The target is an XRE-family HTH domain transcriptional regulator from Selenomonadaceae: MDTIGYYIRTRRQELNMSQVELGEKIGKSSQVISNWERGYTKGVSVEDLKNLARALDVDIKYFFPAIGNAQAKCPPVVDKRLQKIIHIYPQLDEHTKDIIDAVIKVAKRRMK

The starting antibody Fv, its heavy chain (HC) and light chain (LC) each numbered sequentially: VH: QITLKESGPTLVKPTQTLTLTCTFSGFSLTEERVPVSWIRQPPGKALEWLASIFPRDSKVYNPSLKSRLTVTKDTSKNQVVLTMTNMDPVDTATYYCARLENFLIVYWGQGTLVTVSS VL: DIQMTQSPSSLSTSVGDRVTITCRASQDIGEYVAWYQQKPGKAPKLLIYDADTLHSGVASRFSGSGSGTDFTFTISSLQPEDVATYFCQQDDTANPTFGQGTKLEIK

The predicted pose of the binder on its target:
Amino acid sequence: MDTIGYYIRTRRQELNMSQVELGEKIGKSSQVISNWERGYTKGVSVEDLKNLARALDVDIKYFFPAIGNAQAKCPPVVDKRLQKIIHIYPQLDEHTKDIIDAVIKVAKRRMK
Amino acid sequence: QITLKESGPTLVKPTQTLTLTCTFSGFSLTEERVPVSWIRQPPGKALEWLASIFPRDSKVYNPSLKSRLTVTKDTSKNQVVLTMTNMDPVDTATYYCARLENFLIVYWGQGTLVTVSS
Amino acid sequence: DIQMTQSPSSLSTSVGDRVTITCRASQDIGEYVAWYQQKPGKAPKLLIYDADTLHSGVASRFSGSGSGTDFTFTISSLQPEDVATYFCQQDDTANPTFGQGTKLEIK
Repeated sequence: MDTIGYYIRTRRQELNMSQVELGEKIGKSSQVISNWERGYTKGVSVEDLKNLARALDVDIKYFFPAIGNAQAKCPPVVDKRLQKIIHIYPQLDEHTKDIIDAVIKVAKRRMK
Repeated sequence: QITLKESGPTLVKPTQTLTLTCTFSGFSLTEERVPVSWIRQPPGKALEWLASIFPRDSKVYNPSLKSRLTVTKDTSKNQVVLTMTNMDPVDTATYYCARLENFLIVYWGQGTLVTVSS
Repeated sequence: DIQMTQSPSSLSTSVGDRVTITCRASQDIGEYVAWYQQKPGKAPKLLIYDADTLHSGVASRFSGSGSGTDFTFTISSLQPEDVATYFCQQDDTANPTFGQGTKLEIK
């Protein structure tokens, strides 16, 4: 699974840049860079992403390979329940598929 | 099972150009976006990194050797090719190709000894 | 280039002994150190990554520690099959550099 940290480290290494060097360019410690790359933080702020894009000489979209650009078919995070549904759905008979459609239709009404 | 195999000449004369090919089995370079590296080891000495090619086709070279090295990827043949010009007896080494996984050098080829002598 | 200075260059010890090998980086590389085992005529095998994490399928007698510039590799109880040369490697940059290796032998 590709994360923002994966793309940060990949691009940094394409430029043969150390984590210390990247940190210096964006005003962060090497430990902050390491934590982002290794996934020890919950996220990277929009401002930090802008600074990273500038320092790494990429468009900010680089960190988010878009479905349209990369031709990806799945969302970045897949719910385990959703994954089970995707796996078994082609094997279901039409009656069961119709029940699923009806449940979705009712649920959509409740979403307002 | 992922395997890598280096192929090319084992004996090269000084000043000649070395071309080594790494052929991958058990995965596809088109389906998997992983960096590939070339690394050499002179007899009895430390490993020395030569070059890497990244999934976006960017290339990074050992600065001390960069003028002599070219790395390319042929995804249709599932191969990565290293070219090293102006070979010298000090370039005698075992040459490895390697596949990185999560930035780690996990899969190594068996290596091919290239001897540079008259 | 980030230099990796490894110590000792060779080590001879007994089965069951604790083995310690050290590696020093010329600059702060955080936890981006890997340790490899290499037997004669073979490619290196990855043992430890991120300074302290065992690679899949590696025996638990192998361990690593350290952060910043100073790193340690340990074999808790040496086994006959552990005779090999061991290397540290920094993987902070795309230009990995390797320690010169420690040749481990059994008395």

None of these binders has been made or assayed; all structures and binding effects are predictions.

The first step is HC V60I in CDR-H2, where the valine rests against target E14 and N16. Computed binding is about unchanged, and valine stays. Isoleucine makes no lasting contact with the target, which suggests that this packing contributes little.

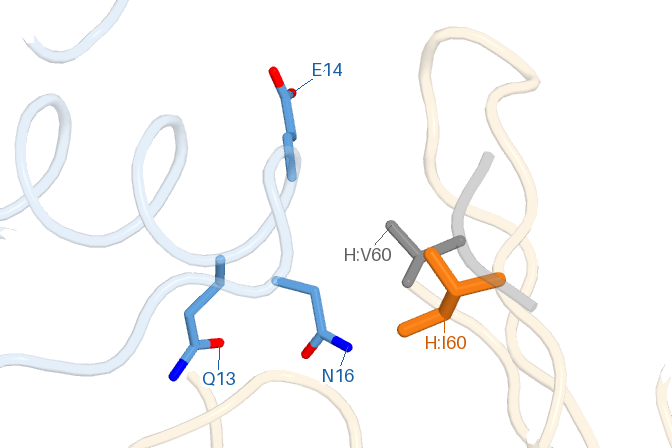
HC V60I near target Q13, E14 and N16, with the old side chain gray, the new one orange and target residues blue. Dashes in these pictures mark polar contacts in a single prediction; a bond that most other predictions lack is treated as absent in the text.

HC P35I replaces a CDR-H1 proline that has no stable contact with the target. The mutation is computed to be favorable and enters the parent sequence. Isoleucine makes no stable contact either, but nearby HC R33 now lies against target Y6. The effect is probably indirect, with the loop settling differently once proline no longer constrains it.

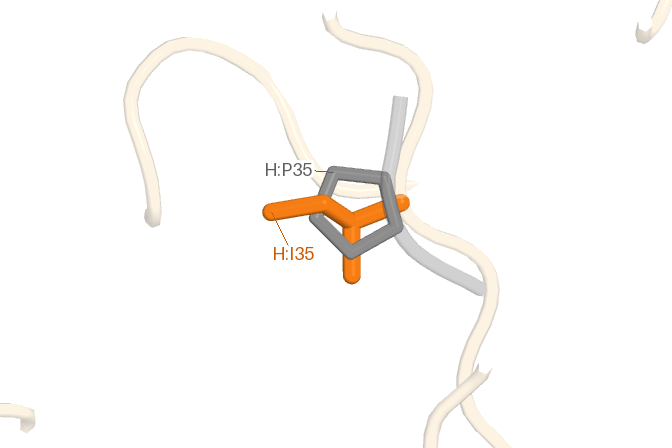
HC P35I, with no target residue close enough to be drawn.

HC R33K exchanges that arginine on target Y6 for lysine. Computed binding holds level, so arginine remains. Lysine still touches Y6 and adds a salt bridge to target D2, perhaps too exposed to water to yield a net gain.

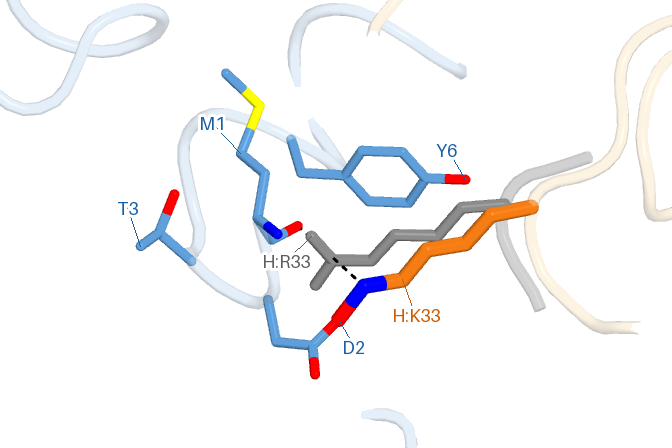
HC R33K beside target M1, D2, T3 and Y6.

In CDR-H2, HC F54Y adds a hydroxyl to a ring lying across target T10, Q13 and E14. The step is computed to be neutral and is not retained. Tyrosine preserves the packing and hydrogen-bonds to Q13, a bond that may only replace those both groups would make with water.

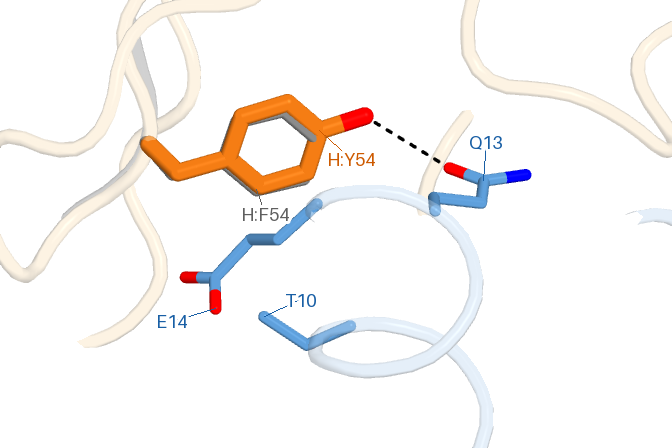
HC F54Y with target T10, Q13 and E14.

HC F103W enlarges the CDR-H3 side chain that contacts target M1, Y6, R9 and T10. Computed binding goes down, and phenylalanine stays. Tryptophan reaches only Y6 and R9; elsewhere, HC S58 stops packing against target E14, and HC R56 approaches the like charge of target R11. The larger ring may shift the whole fit.

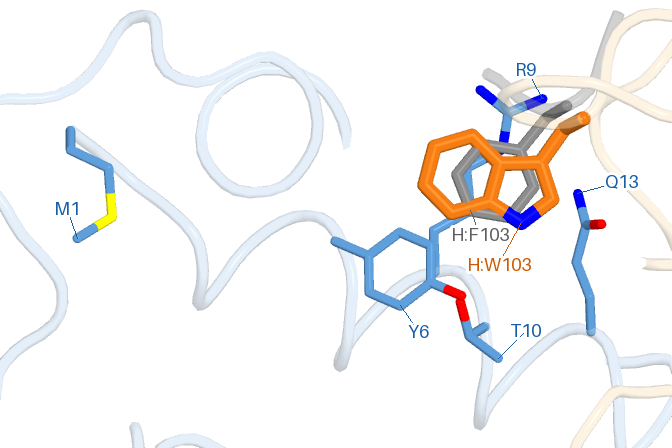
HC F103W among target M1, Y6, R9, T10 and Q13.

HC F103L puts a smaller, aliphatic side chain on the same patch. This too is computed to be unfavorable and is dropped. Leucine keeps target Y6, R9 and T10 but not M1, and LC D28 loses its hydrogen bond to target S30. Taken with tryptophan, this suggests that phenylalanine's size and flat shape matter beyond simple hydrophobicity.

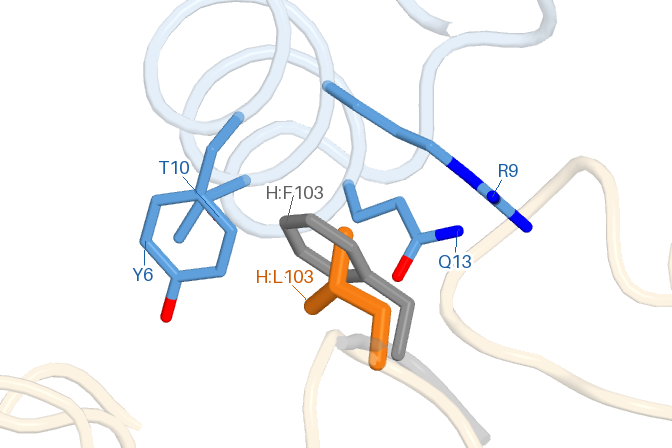
HC F103L with target Y6, R9, T10 and Q13, the old binder overlaid on the new pose.

LC Y32H alters a CDR-L1 tyrosine that lies against target R9, Q19 and R38 and hydrogen-bonds to E37. Computed binding goes down, leaving the parent sequence as it is. Histidine touches and hydrogen-bonds to Q19 alone, and among other shifts, the LC I29 backbone loses its bond to Q19. The smaller ring is probably unable to cover the arginines and reach E37.

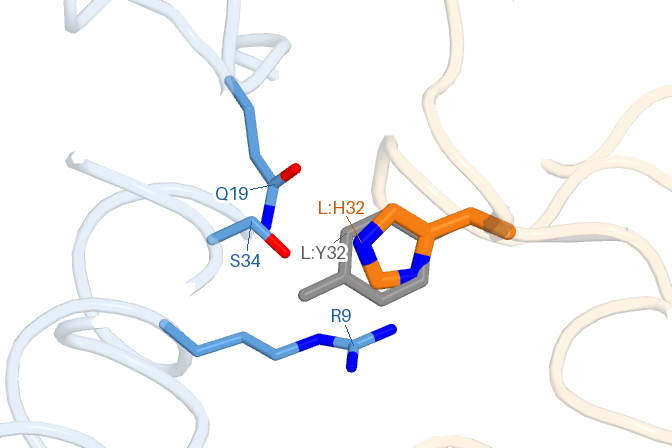
LC Y32H with target R9, Q19 and S34, the old binder overlaid on the new pose.

The next step combines HC R33S, LC D50L and LC D92R. In the parent sequence, HC R33 touches target Y6 and LC D50 pairs with target R38. LC D92, in CDR-L3, forms a salt bridge with target R12, lies against S18 and Q19, and makes hydrogen bonds to R12, Q13 and Q19 that involve backbone atoms. Computed binding goes down sharply, and the set is discarded. No reliable bound structure emerges. Repulsion between LC R92 and target R12 is plausible, but the mutations cannot be judged separately.

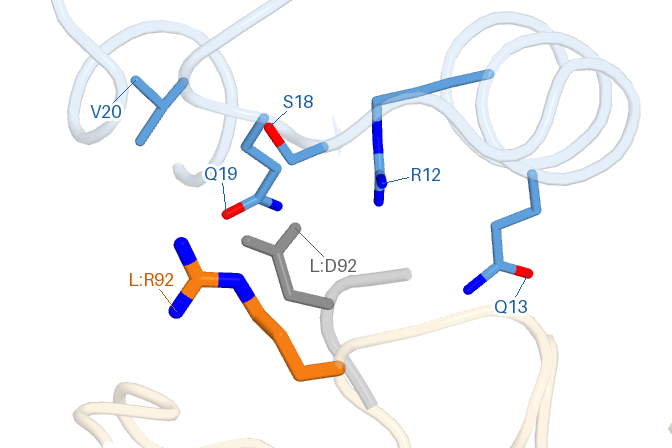
LC D92R with target R12, Q13, S18, Q19 and V20.

LC D91E lengthens a CDR-L3 aspartate whose side chain pairs with target R9 and whose backbone hydrogen-bonds to R9 and Q13. Computed binding goes up, and glutamate joins the parent sequence. The backbone bonds persist while the salt bridge disappears, so the contacts do not explain the gain.

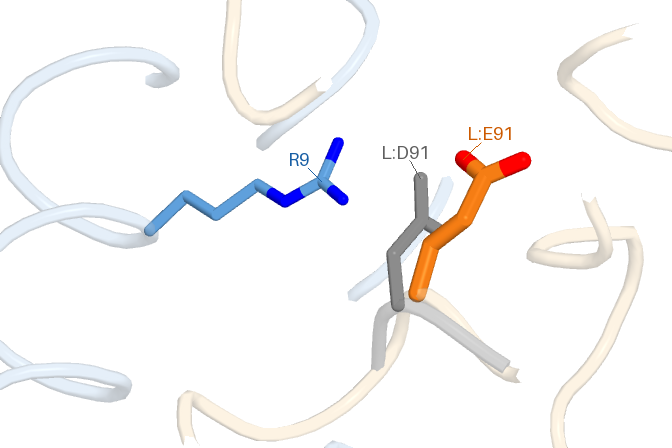
LC D91E beside target R9.

HC S58N changes a CDR-H2 serine that touches and hydrogen-bonds to target E14. With little change in computed binding, serine is kept. Asparagine engages E14 in the same way, although HC F54 slips off target T10. Either small polar residue seems adequate.

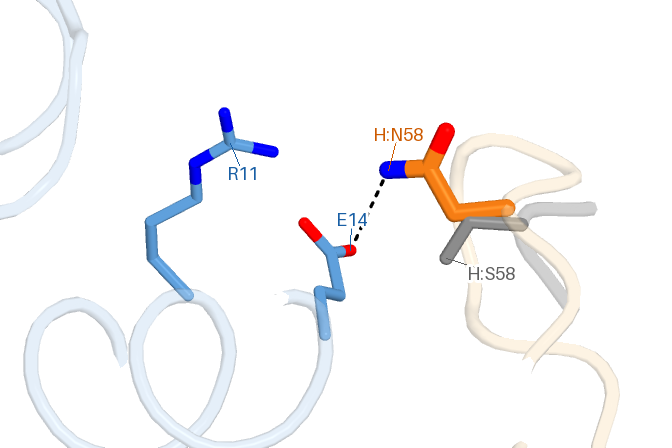
HC S58N with target R11 and E14.

LC Y32N, D92L and T93N come together. They replace the tyrosine on target R9, Q19, E37 and R38, the aspartate paired with target R12, and a threonine resting on target S18. The combination is computed to be strongly unfavorable and is set aside. The binder can no longer be placed on the target with confidence. Losing both the ring and the acid is a likely cause, though their shares are unknown.

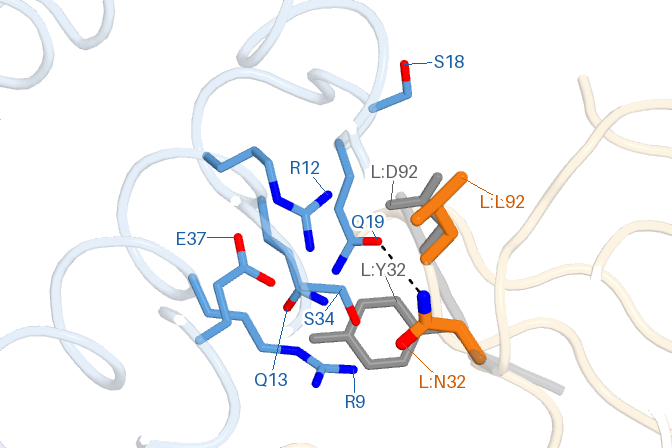
LC D92L and Y32N with target R9, R12, Q13, S18, Q19, S34 and E37.

LC T93L changes only the threonine on target S18. Computed binding goes down, so threonine stays. Leucine keeps S18 and also reaches target M17, and these contacts offer no clear reason for the loss. A larger nonpolar group may simply suit this mostly polar loop less well.

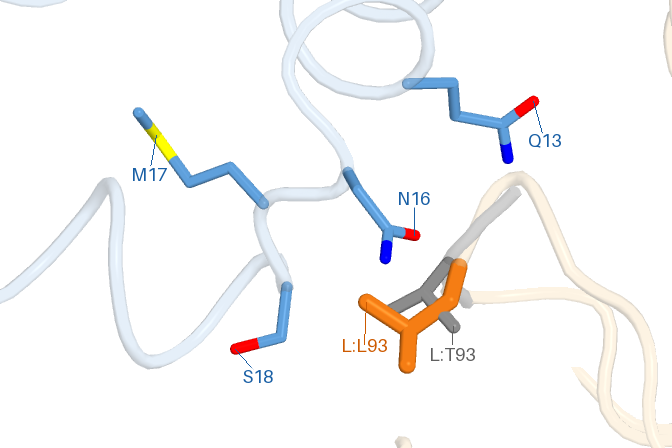
LC T93L with target Q13, N16, M17 and S18.

LC A94E replaces a CDR-L3 alanine that sits against target Q13 and N16, its backbone hydrogen-bonded to N16. Computed binding goes down steeply, and alanine is retained. Glutamate keeps the backbone bond and the Q13 contact, but neither it nor HC V60 now packs against N16. Hydrogen bonds from LC Q27 to target S18 and LC D28 to target S30 also vanish. There appears to be too little room for a long, charged side chain.

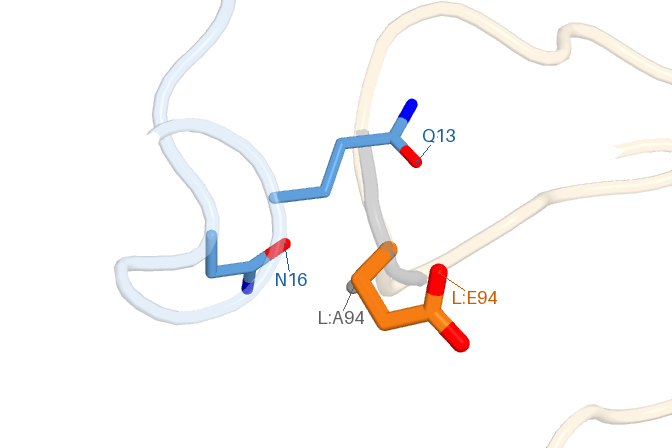
LC A94E with target Q13 and N16, the old binder overlaid on the new pose.

Another step joins HC L104T, LC E31D and LC D50Y. HC L104 has no stable target contact, LC E31 forms a salt bridge with target R38, and LC D50, in CDR-L2, by now only grazes R38. The set is computed to be favorable and passes into the parent sequence. LC D31 keeps the salt bridge, LC Y50 lies against R38 and hydrogen-bonds to target R9, and HC T104 stays out of steady contact. LC D92 gains a hydrogen bond to target Q19 as LC D28 loses its bond to S30. Aromatic rings pack well on arginine, making the tyrosine a plausible contributor, but its effect is not isolated.

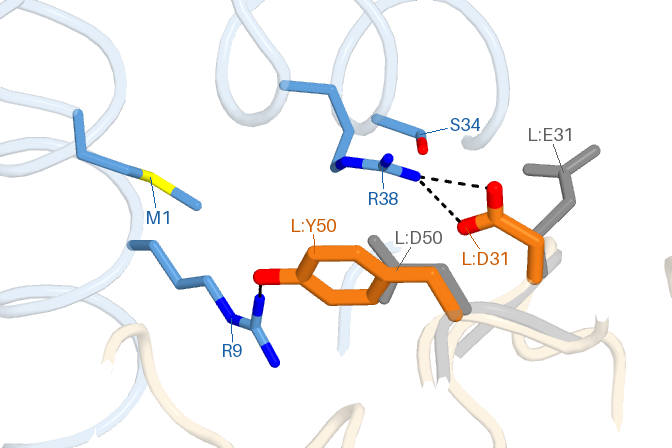
LC E31D and D50Y with target M1, R9, S34 and R38, the old binder overlaid on the new pose.

HC F54Y is then combined with LC D31Y and LC Y32W. These alter the ring on target T10, Q13 and E14, the acid paired with target R38, and the tyrosine bonded to target E37. The result is computed to be strongly unfavorable, and the parent sequence stands. LC Y31 touches R38 without a salt bridge, LC W32 keeps the packing but not the E37 bond, and LC Y50 loses target R9 and R38. HC Y54 again bonds to Q13. Since it is neutral alone, the LC mutations are the likelier cause, perhaps through crowding and lost polar contacts around R38.

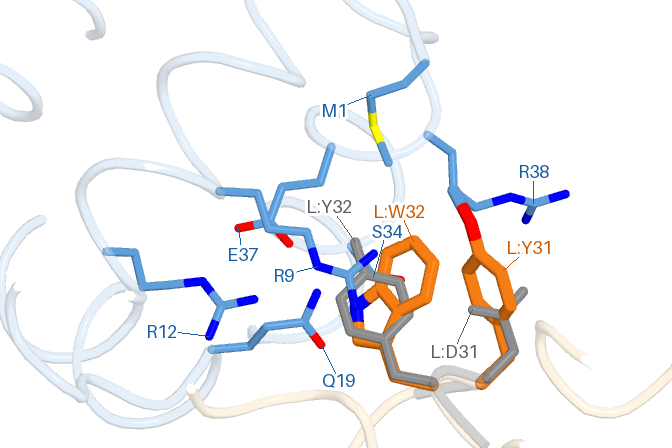
LC Y32W and D31Y with target M1, R9, R12, Q19, S34, E37 and R38.

The best design carries HC P35I and L104T with LC E31D, D50Y and D91E. Its interface is predicted with confidence, and its computed binding is far above that of the start.

Its sequence: VH: QITLKESGPTLVKPTQTLTLTCTFSGFSLTEERVIVSWIRQPPGKALEWLASIFPRDSKVYNPSLKSRLTVTKDTSKNQVVLTMTNMDPVDTATYYCARLENFTIVYWGQGTLVTVSS VL: DIQMTQSPSSLSTSVGDRVTITCRASQDIGDYVAWYQQKPGKAPKLLIYYADTLHSGVASRFSGSGSGTDFTFTISSLQPEDVATYFCQQEDTANPTFGQGTKLEIK

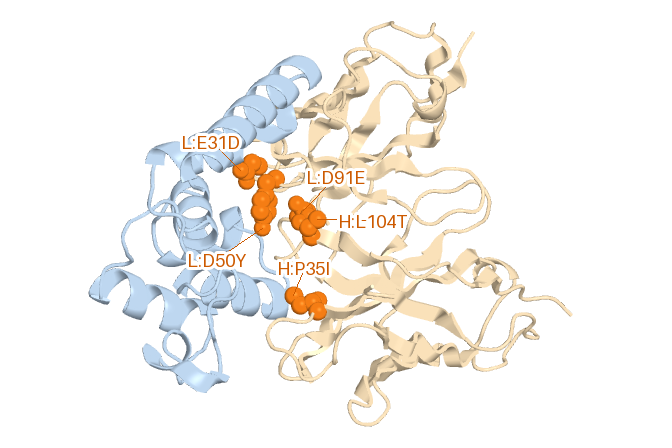
The final complex, with the target pale blue, the binder pale orange and side chains that differ from the start as orange spheres.

For this target, the predictions favor aromatic rings and acids arranged around its arginines. Tyrosine at LC 32 covers target R9, Q19 and R38 and bonds to E37. An acid at LC 31 pairs with R38, supported by tyrosine at LC 50, although that tyrosine's benefit is seen only in combination. Aspartate at LC 92 pairs with target R12, glutamate is preferred at LC 91, and the CDR-L3 backbone bonds to target R9, R12, Q13 and N16. Phenylalanine at HC 103 suits the helix face of target Y6, R9 and T10, while isoleucine at HC 35 appears to help indirectly.

The predictions also favor keeping the small threonine and alanine at LC 93 and 94, and they are indifferent to the conservative mutations tried at HC 33, 54, 58 and 60. They argue against resizing HC F103, replacing LC Y32, placing a long acid at LC 94, and combinations that remove the negative charge at LC 31 or 92.